# Designing a nanobody against a DUF433 domain-containing protein

A tryptophan on one helix was the most distinctive residue of our site, its broad aromatic ring set among polar and charged neighbours. It belonged to the target, a DUF433 domain-containing protein from a Poribacteria bacterium. All structures and binding changes here came from computational modelling of the interface, and none was measured.

The target sequence: MNLRDYFDFIDNENIRIHGHRVYVDNVLSNYLWGEGPDELQQRYPQISMEKIYATILYYLANKTEVDAYMARVEKGREERYQEWLQSVASNPEYIERRERLLKAREKWIIEGKASSSGAGEPDAATVST

The starting nanobody: QVQLQESGGGLVQPGGSLRLSCAASGDLGFIRGIGWYRQAPGHQRELVAVKGFLDNTDYTESVKGRFTISRDNARKMVYLQMNSLKPEDTAVYYCNAAPTFSAALLGDEYNYWGQGTQVTVSS

Here is the predicted structure of the unmutated complex.
Amino acid sequence: MNLRDYFDFIDNENIRIHGHRVYVDNVLSNYLWGEGPDELQQRYPQISMEKIYATILYYLANKTEVDAYMARVEKGREERYQEWLQSVASNPEYIERRERLLKAREKWIIEGKASSSGAGEPDAATVST
Amino acid sequence: QVQLQESGGGLVQPGGSLRLSCAASGDLGFIRGIGWYRQAPGHQRELVAVKGFLDNTDYTESVKGRFTISRDNARKMVYLQMNSLKPEDTAVYYCNAAPTFSAALLGDEYNYWGQGTQVTVSS
């Protein structure tokens, strides 16, 4: 059995474990957060230990390719999040709440001289209540 | 589900140091940013520091050079090392986890939040 046969390569951001709705980036993110094979199998009890080990081996044997895949997934998530923010900008309920949060953050930035440190423009953070 | 628990707060004199800890548990597979927020009495909660999965970081200007955010994946811990503490740093500090770096920076209501730990800087 070829190692790639354990996966469905849907597109450049979407690789699934074959036969499951579980994505490789999700499994590998938990692995990189320190979960071993036993913990991963407990998290994904529908997935065989064989497929869990195949996923880890795929990463370890193809580190450059998989790191690039993980980066593409994160970039795509950021882009979709920004698109979602723009799409809700015209919603009156959402606009009012967001404007209050952004004005509070903008005042905080001006008074504190806060800056983004290379990741993009930061917004003032508040917790919904 | 993601659960966050802060610890390490306390009372400290100006110029002192504290290290806050955020223990993360649950399904961290969708988490791409973890950060620290603080809320002082009479103020809205504000960003302190955030660290992304790709090691990107951001700090509020008033803490740059004094605070350092770091991550220990094996222990599922995020830390905030706070040096040269000032009375204006007095606040409840909250850990926050989000599916994107930008969501962590924004402090989106749909992020995961801890219960907070009190930091008091007074003589």

In the starting model, the binder's first loop, CDR1, lay against target S29, N30 and that tryptophan, W33. CDR2 reached target L32 and M70, while CDR3 followed the helix bearing R77, E78 and Y81.

Variant 1. We began with T100V in CDR3, where threonine rested against target R77, E78 and Y81. For binding to the target, the mutation was predicted to be beneficial, and this variant became the current lead. Valine kept those neighbours, and swapping a hydroxyl for a methyl may have suited their nonpolar parts. The binder also shifted, gaining backbone hydrogen bonds to target S29 and packing on W84, while losing salt bridges to R43 and R97.

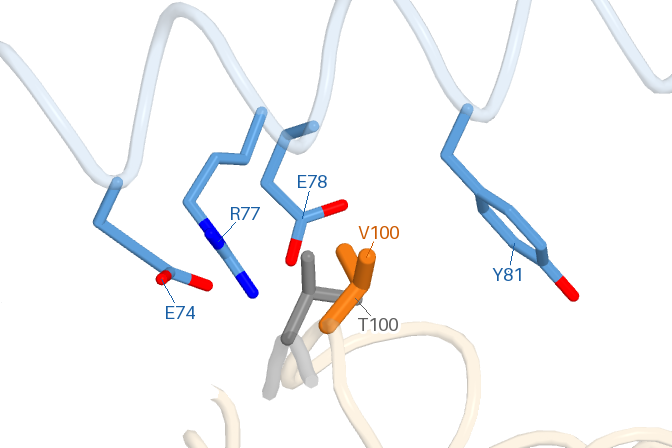
T100V, with the old side chain in gray laid onto the new pose, the new one in orange, and target E74, R77, E78 and Y81 in blue. Only one of the repeated predictions is pictured each time, with dashes for its possible hydrogen bonds; only those that persist from model to model count as bonds in the text.

Variant 2. F30E replaced a CDR1 phenylalanine that touched target N26 and hydrogen-bonded through its backbone to R77. The predicted consequence was that binding worsened sharply against the current lead. No reliable pose emerged, so we could only infer that a charged side chain was a poor substitute for the ring's packing.

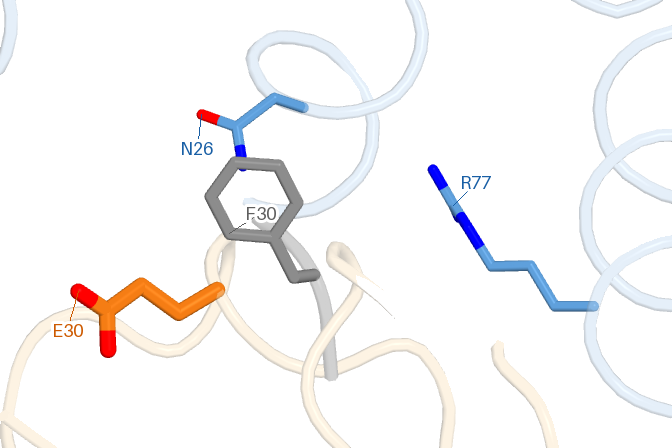
F30E beside target N26 and R77.

Variant 3. Next door in CDR1, G29E changed a glycine that only grazed target D25, N26, S29 and N30. The computed binding call was a large loss. The binder could not be placed with confidence; perhaps glutamate lacked room, or was repelled by target D25.

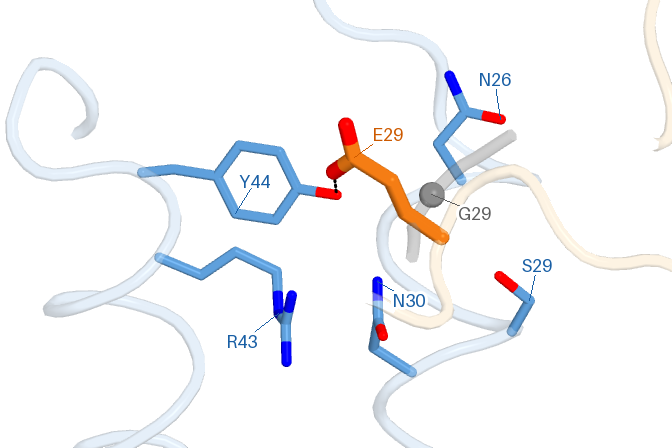
G29E with target N26, S29, N30, R43 and Y44.

Variant 4. F53L took us to CDR2, where phenylalanine sat against target S29, L32, W33 and M70. For modelled binding, the mutation was beneficial, and it joined T100V in the current lead. Leucine kept the first three contacts and gave up M70 as the pose moved. A smaller side chain, still hydrophobic, probably fitted this patch more comfortably.

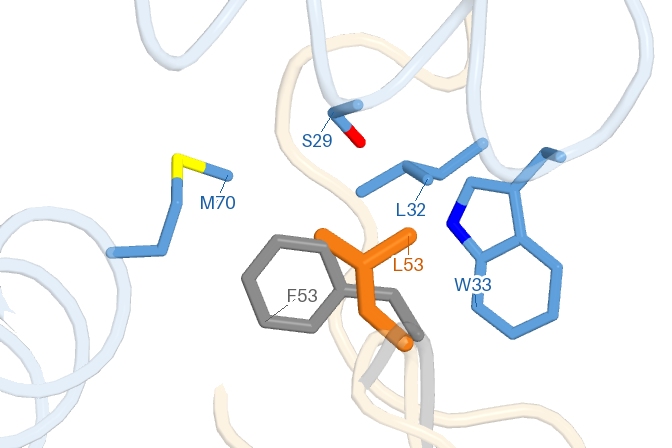
F53L among target S29, L32, W33 and M70, with the earlier binder laid onto the new pose.

Variant 5. G29L returned to the CDR1 glycine, whose backbone now hydrogen-bonded to target S29. Here predicted binding worsened. Leucine touched target N26 and made a backbone bond to N30, but the pose shifted, and binder D27 and L28 lost their hydrogen bonds to this helix. The added bulk seemingly displaced the loop, at a cost that new contacts with target R43 and A71 did not repay.

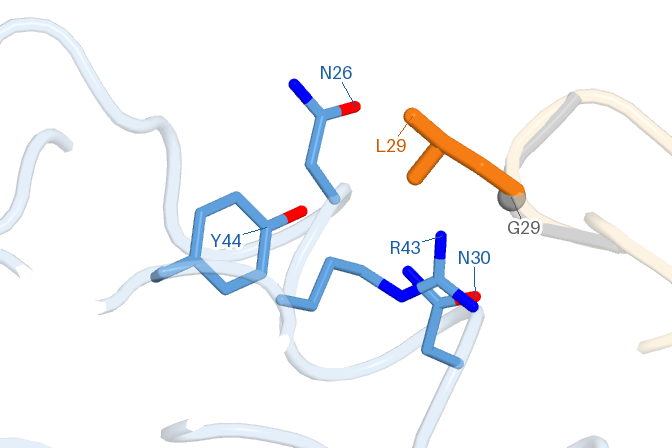
G29L near target N26, N30, R43 and Y44, with the earlier binder laid onto the new pose.

Variant 6. F101L altered a CDR3 phenylalanine that scarcely reached target E74. The predicted call was essentially no change, so the current lead stood. After a shift in pose, the leucine backbone hydrogen-bonded to E74, and binder S102 met target Y81. The aromatic ring had apparently contributed little.

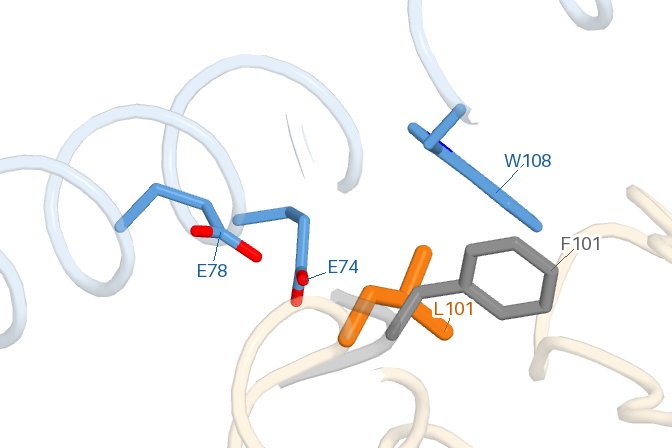
F101L with target E74, E78 and W108.

Variant 7. Further along CDR3, L106R replaced a leucine that leaned on target R105. For binding, the mutation was computed to be beneficial, and it was carried forward with T100V+F53L. In an adjusted pose, arginine hydrogen-bonded to target Y81 and lay against both Y81 and L85. Its polar tip, able to make a bond that leucine's side chain could not, was a plausible source of the gain.

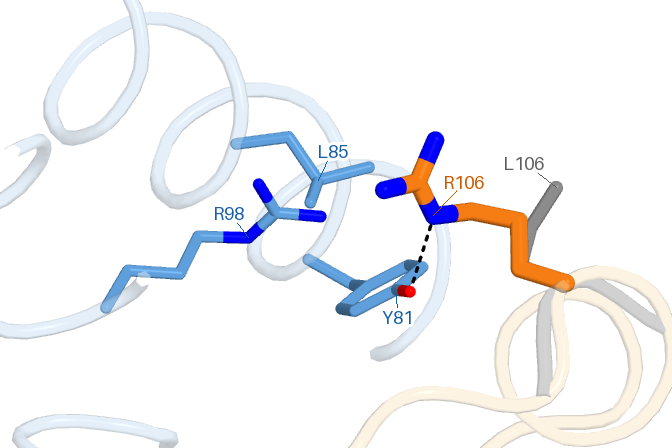
L106R beside target Y81, L85 and R98, with the earlier binder laid onto the new pose.

Variant 8. R106N exchanged that arginine, with its contacts to target Y81 and L85, for a short, neutral amide. Predicted binding held, and the current lead kept arginine. Although the pose moved, asparagine retained the hydrogen bond to Y81 without the packing. That suggested the bond mattered more than length or positive charge.

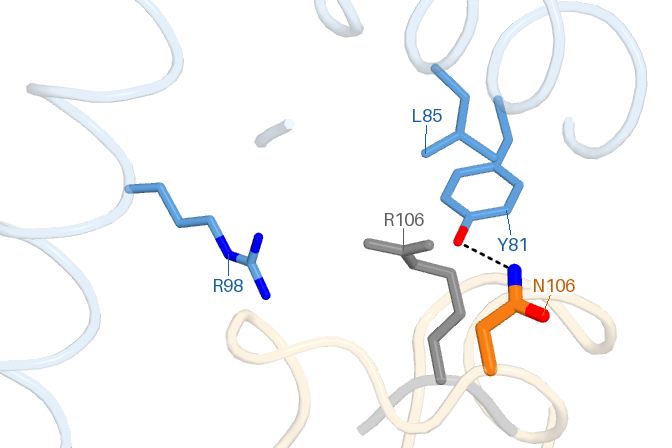
R106N with target Y81, L85 and R98.

Variant 9. L53N changed the CDR2 leucine nestled against target S29, L32 and W33. The modelled call was a heavy loss, with no trustworthy pose. Asparagine was close in size but polar, so the likely problem was an amide facing a largely hydrophobic patch that had accommodated both phenylalanine and leucine.

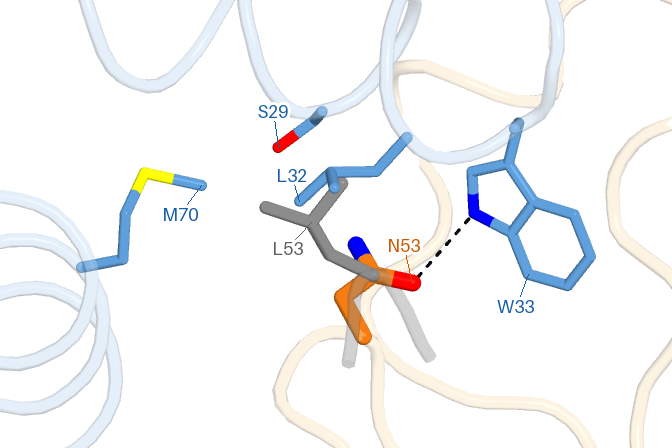
L53N among target S29, L32, W33 and M70.

Variant 10. G52H put a ring on the adjacent CDR2 glycine, which just brushed target W33. For predicted binding, the mutation was neutral, and it was not kept. Histidine made only glancing contact with target W33 and E74, while binder R32 stopped packing against target R77. There appeared to be room here, but little to gain from it.

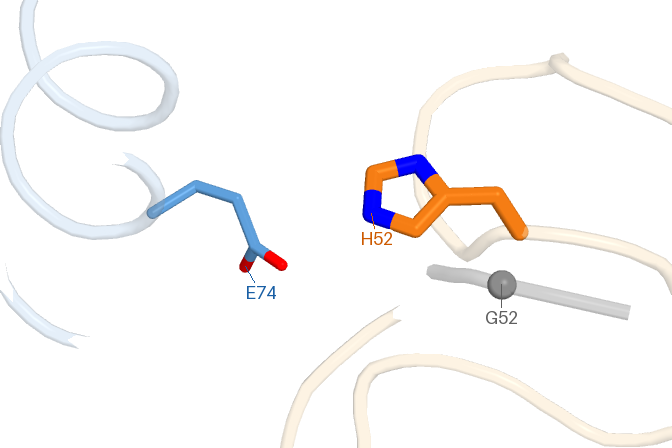
G52H beside target E74.

Variant 11. L28F enlarged a CDR1 leucine that lay on target W33 and made backbone hydrogen bonds to S29 and N30. In the model, binding held, leaving the current lead unchanged. Phenylalanine preserved all those contacts, though binder K76 lost touch with target G34. Either hydrophobic side chain seemed adequate while the backbone stayed bonded.

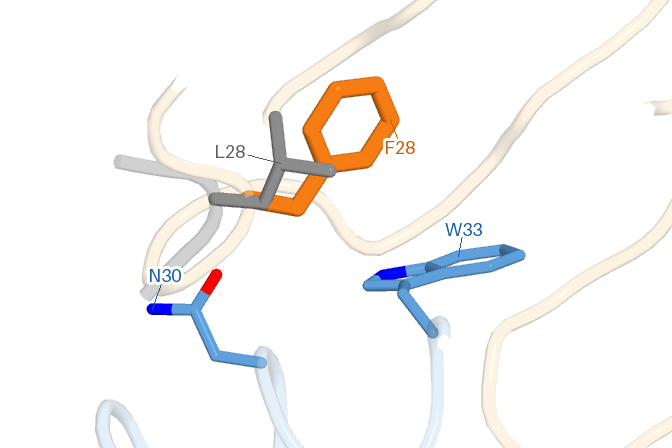
L28F with target N30 and W33.

Variant 12. R32E reversed a charge in CDR1. The arginine formed salt bridges with target D25 and E74, hydrogen-bonded to S29, and pressed against E74 and the like-charged R77. The computed call was a large loss. Glutamate paired with R77, but gave up the original salt bridges and hydrogen bond and put negative charge beside E74. The pose shifted, and binder L28, F30 and I31 lost backbone bonds. Arginine had probably anchored the loop to the two acidic residues.

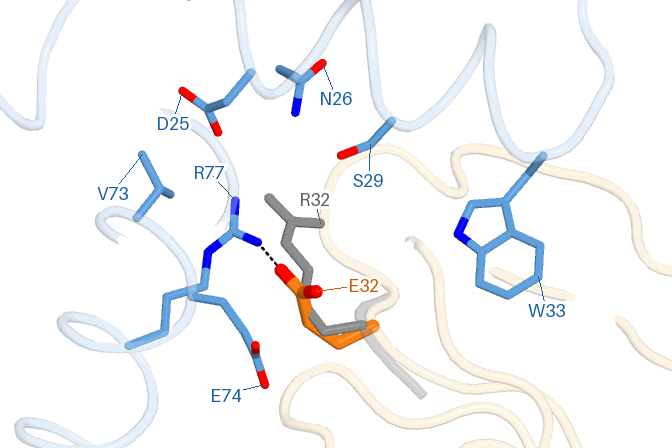
R32E amid target residues including D25, S29, E74 and R77.

Variant 13. G26V replaced the glycine at the start of CDR1, whose backbone hydrogen-bonded to target R43. For binding, it was predicted to be severely detrimental. Without a dependable pose, contacts could not explain the result, though branched valine may have disfavoured a backbone shape that glycine allowed.

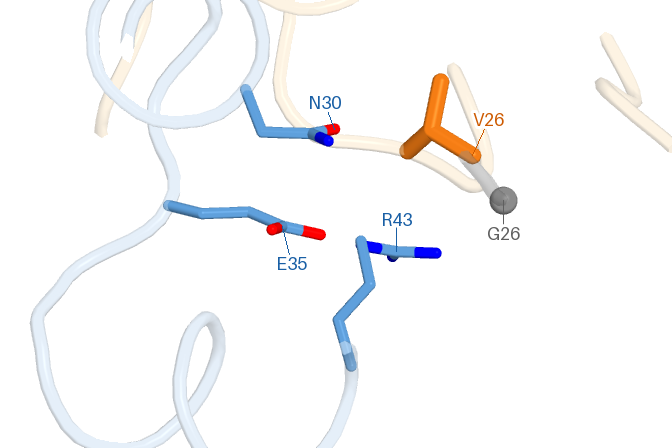
G26V near target N30, E35 and R43, with the variant laid onto the earlier design's pose.

Variant 14. I31V shortened a CDR1 isoleucine that touched target W33 and bonded through its backbone to S29 and W33. Computed binding held, and isoleucine stayed in the current lead. Valine reproduced the same contacts, so the extra carbon looked dispensable.

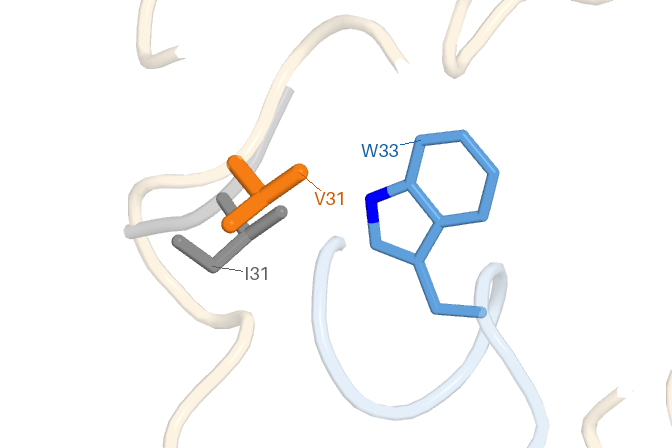
I31V beside target W33.

Variant 15. G29D placed a short acid at the CDR1 glycine, whose backbone by then hydrogen-bonded to target S29 and N30. The predicted call was a steep loss. Aspartate kept the S29 bond, touched target N26 and hydrogen-bonded to Y44, and binder D27 gained a salt bridge to target R43. However, the N30 bond disappeared, as did that between binder R106 and target Y81. Together with glutamate and leucine, this suggested that side chains fitted poorly here, and acidic ones worst.

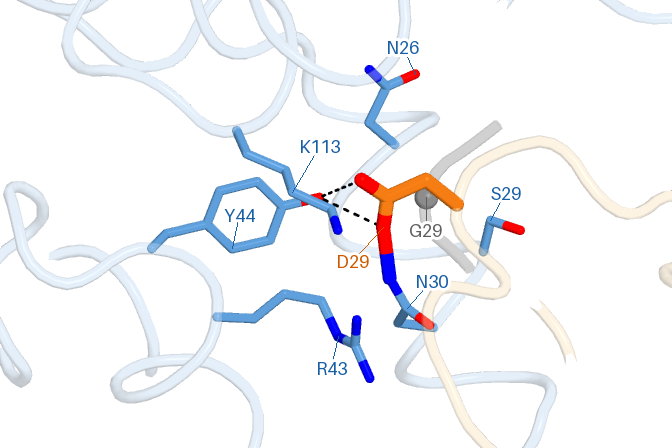
G29D with target N26, S29, N30, R43 and Y44.

The best design overall therefore carried T100V+F53L+L106R. It was predicted to bind far better than the starting nanobody, and its interface was modelled with confidence.

Its sequence: QVQLQESGGGLVQPGGSLRLSCAASGDLGFIRGIGWYRQAPGHQRELVAVKGLLDNTDYTESVKGRFTISRDNARKMVYLQMNSLKPEDTAVYYCNAAPVFSAALRGDEYNYWGQGTQVTVSS

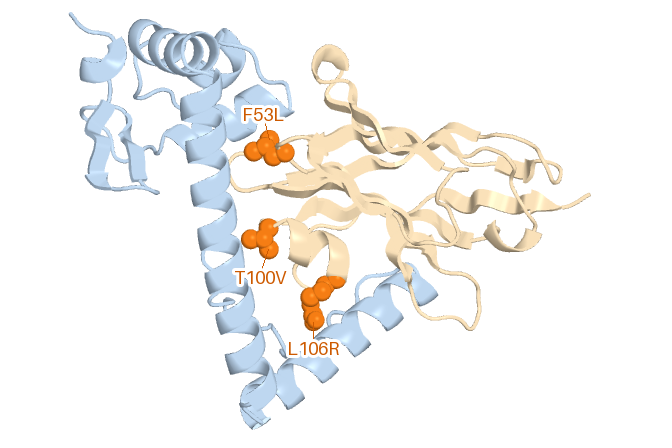
The whole final complex, with the target in pale blue, the binder in pale orange, and side chains that differ from the start as orange spheres.

So what did this target want from a binder? The predictions favored a CDR1 backbone held close to target S29 and N30, with glycine at binder positions 26 and 29, phenylalanine at 30, and arginine at 32 to bridge target D25 and E74. Around target W33 they favored hydrophobic side chains: leucine or phenylalanine at binder position 28, isoleucine or valine at 31, and leucine over phenylalanine at 53. Facing target Y81, they preferred nonpolar valine at binder position 100 and a hydrogen-bonding side chain at 106, while the mutations at 52 and 101 made little difference. What they warned against was adding bulk at binder position 26 or 29, putting an acid at 29, 30 or 32, or making position 53 polar.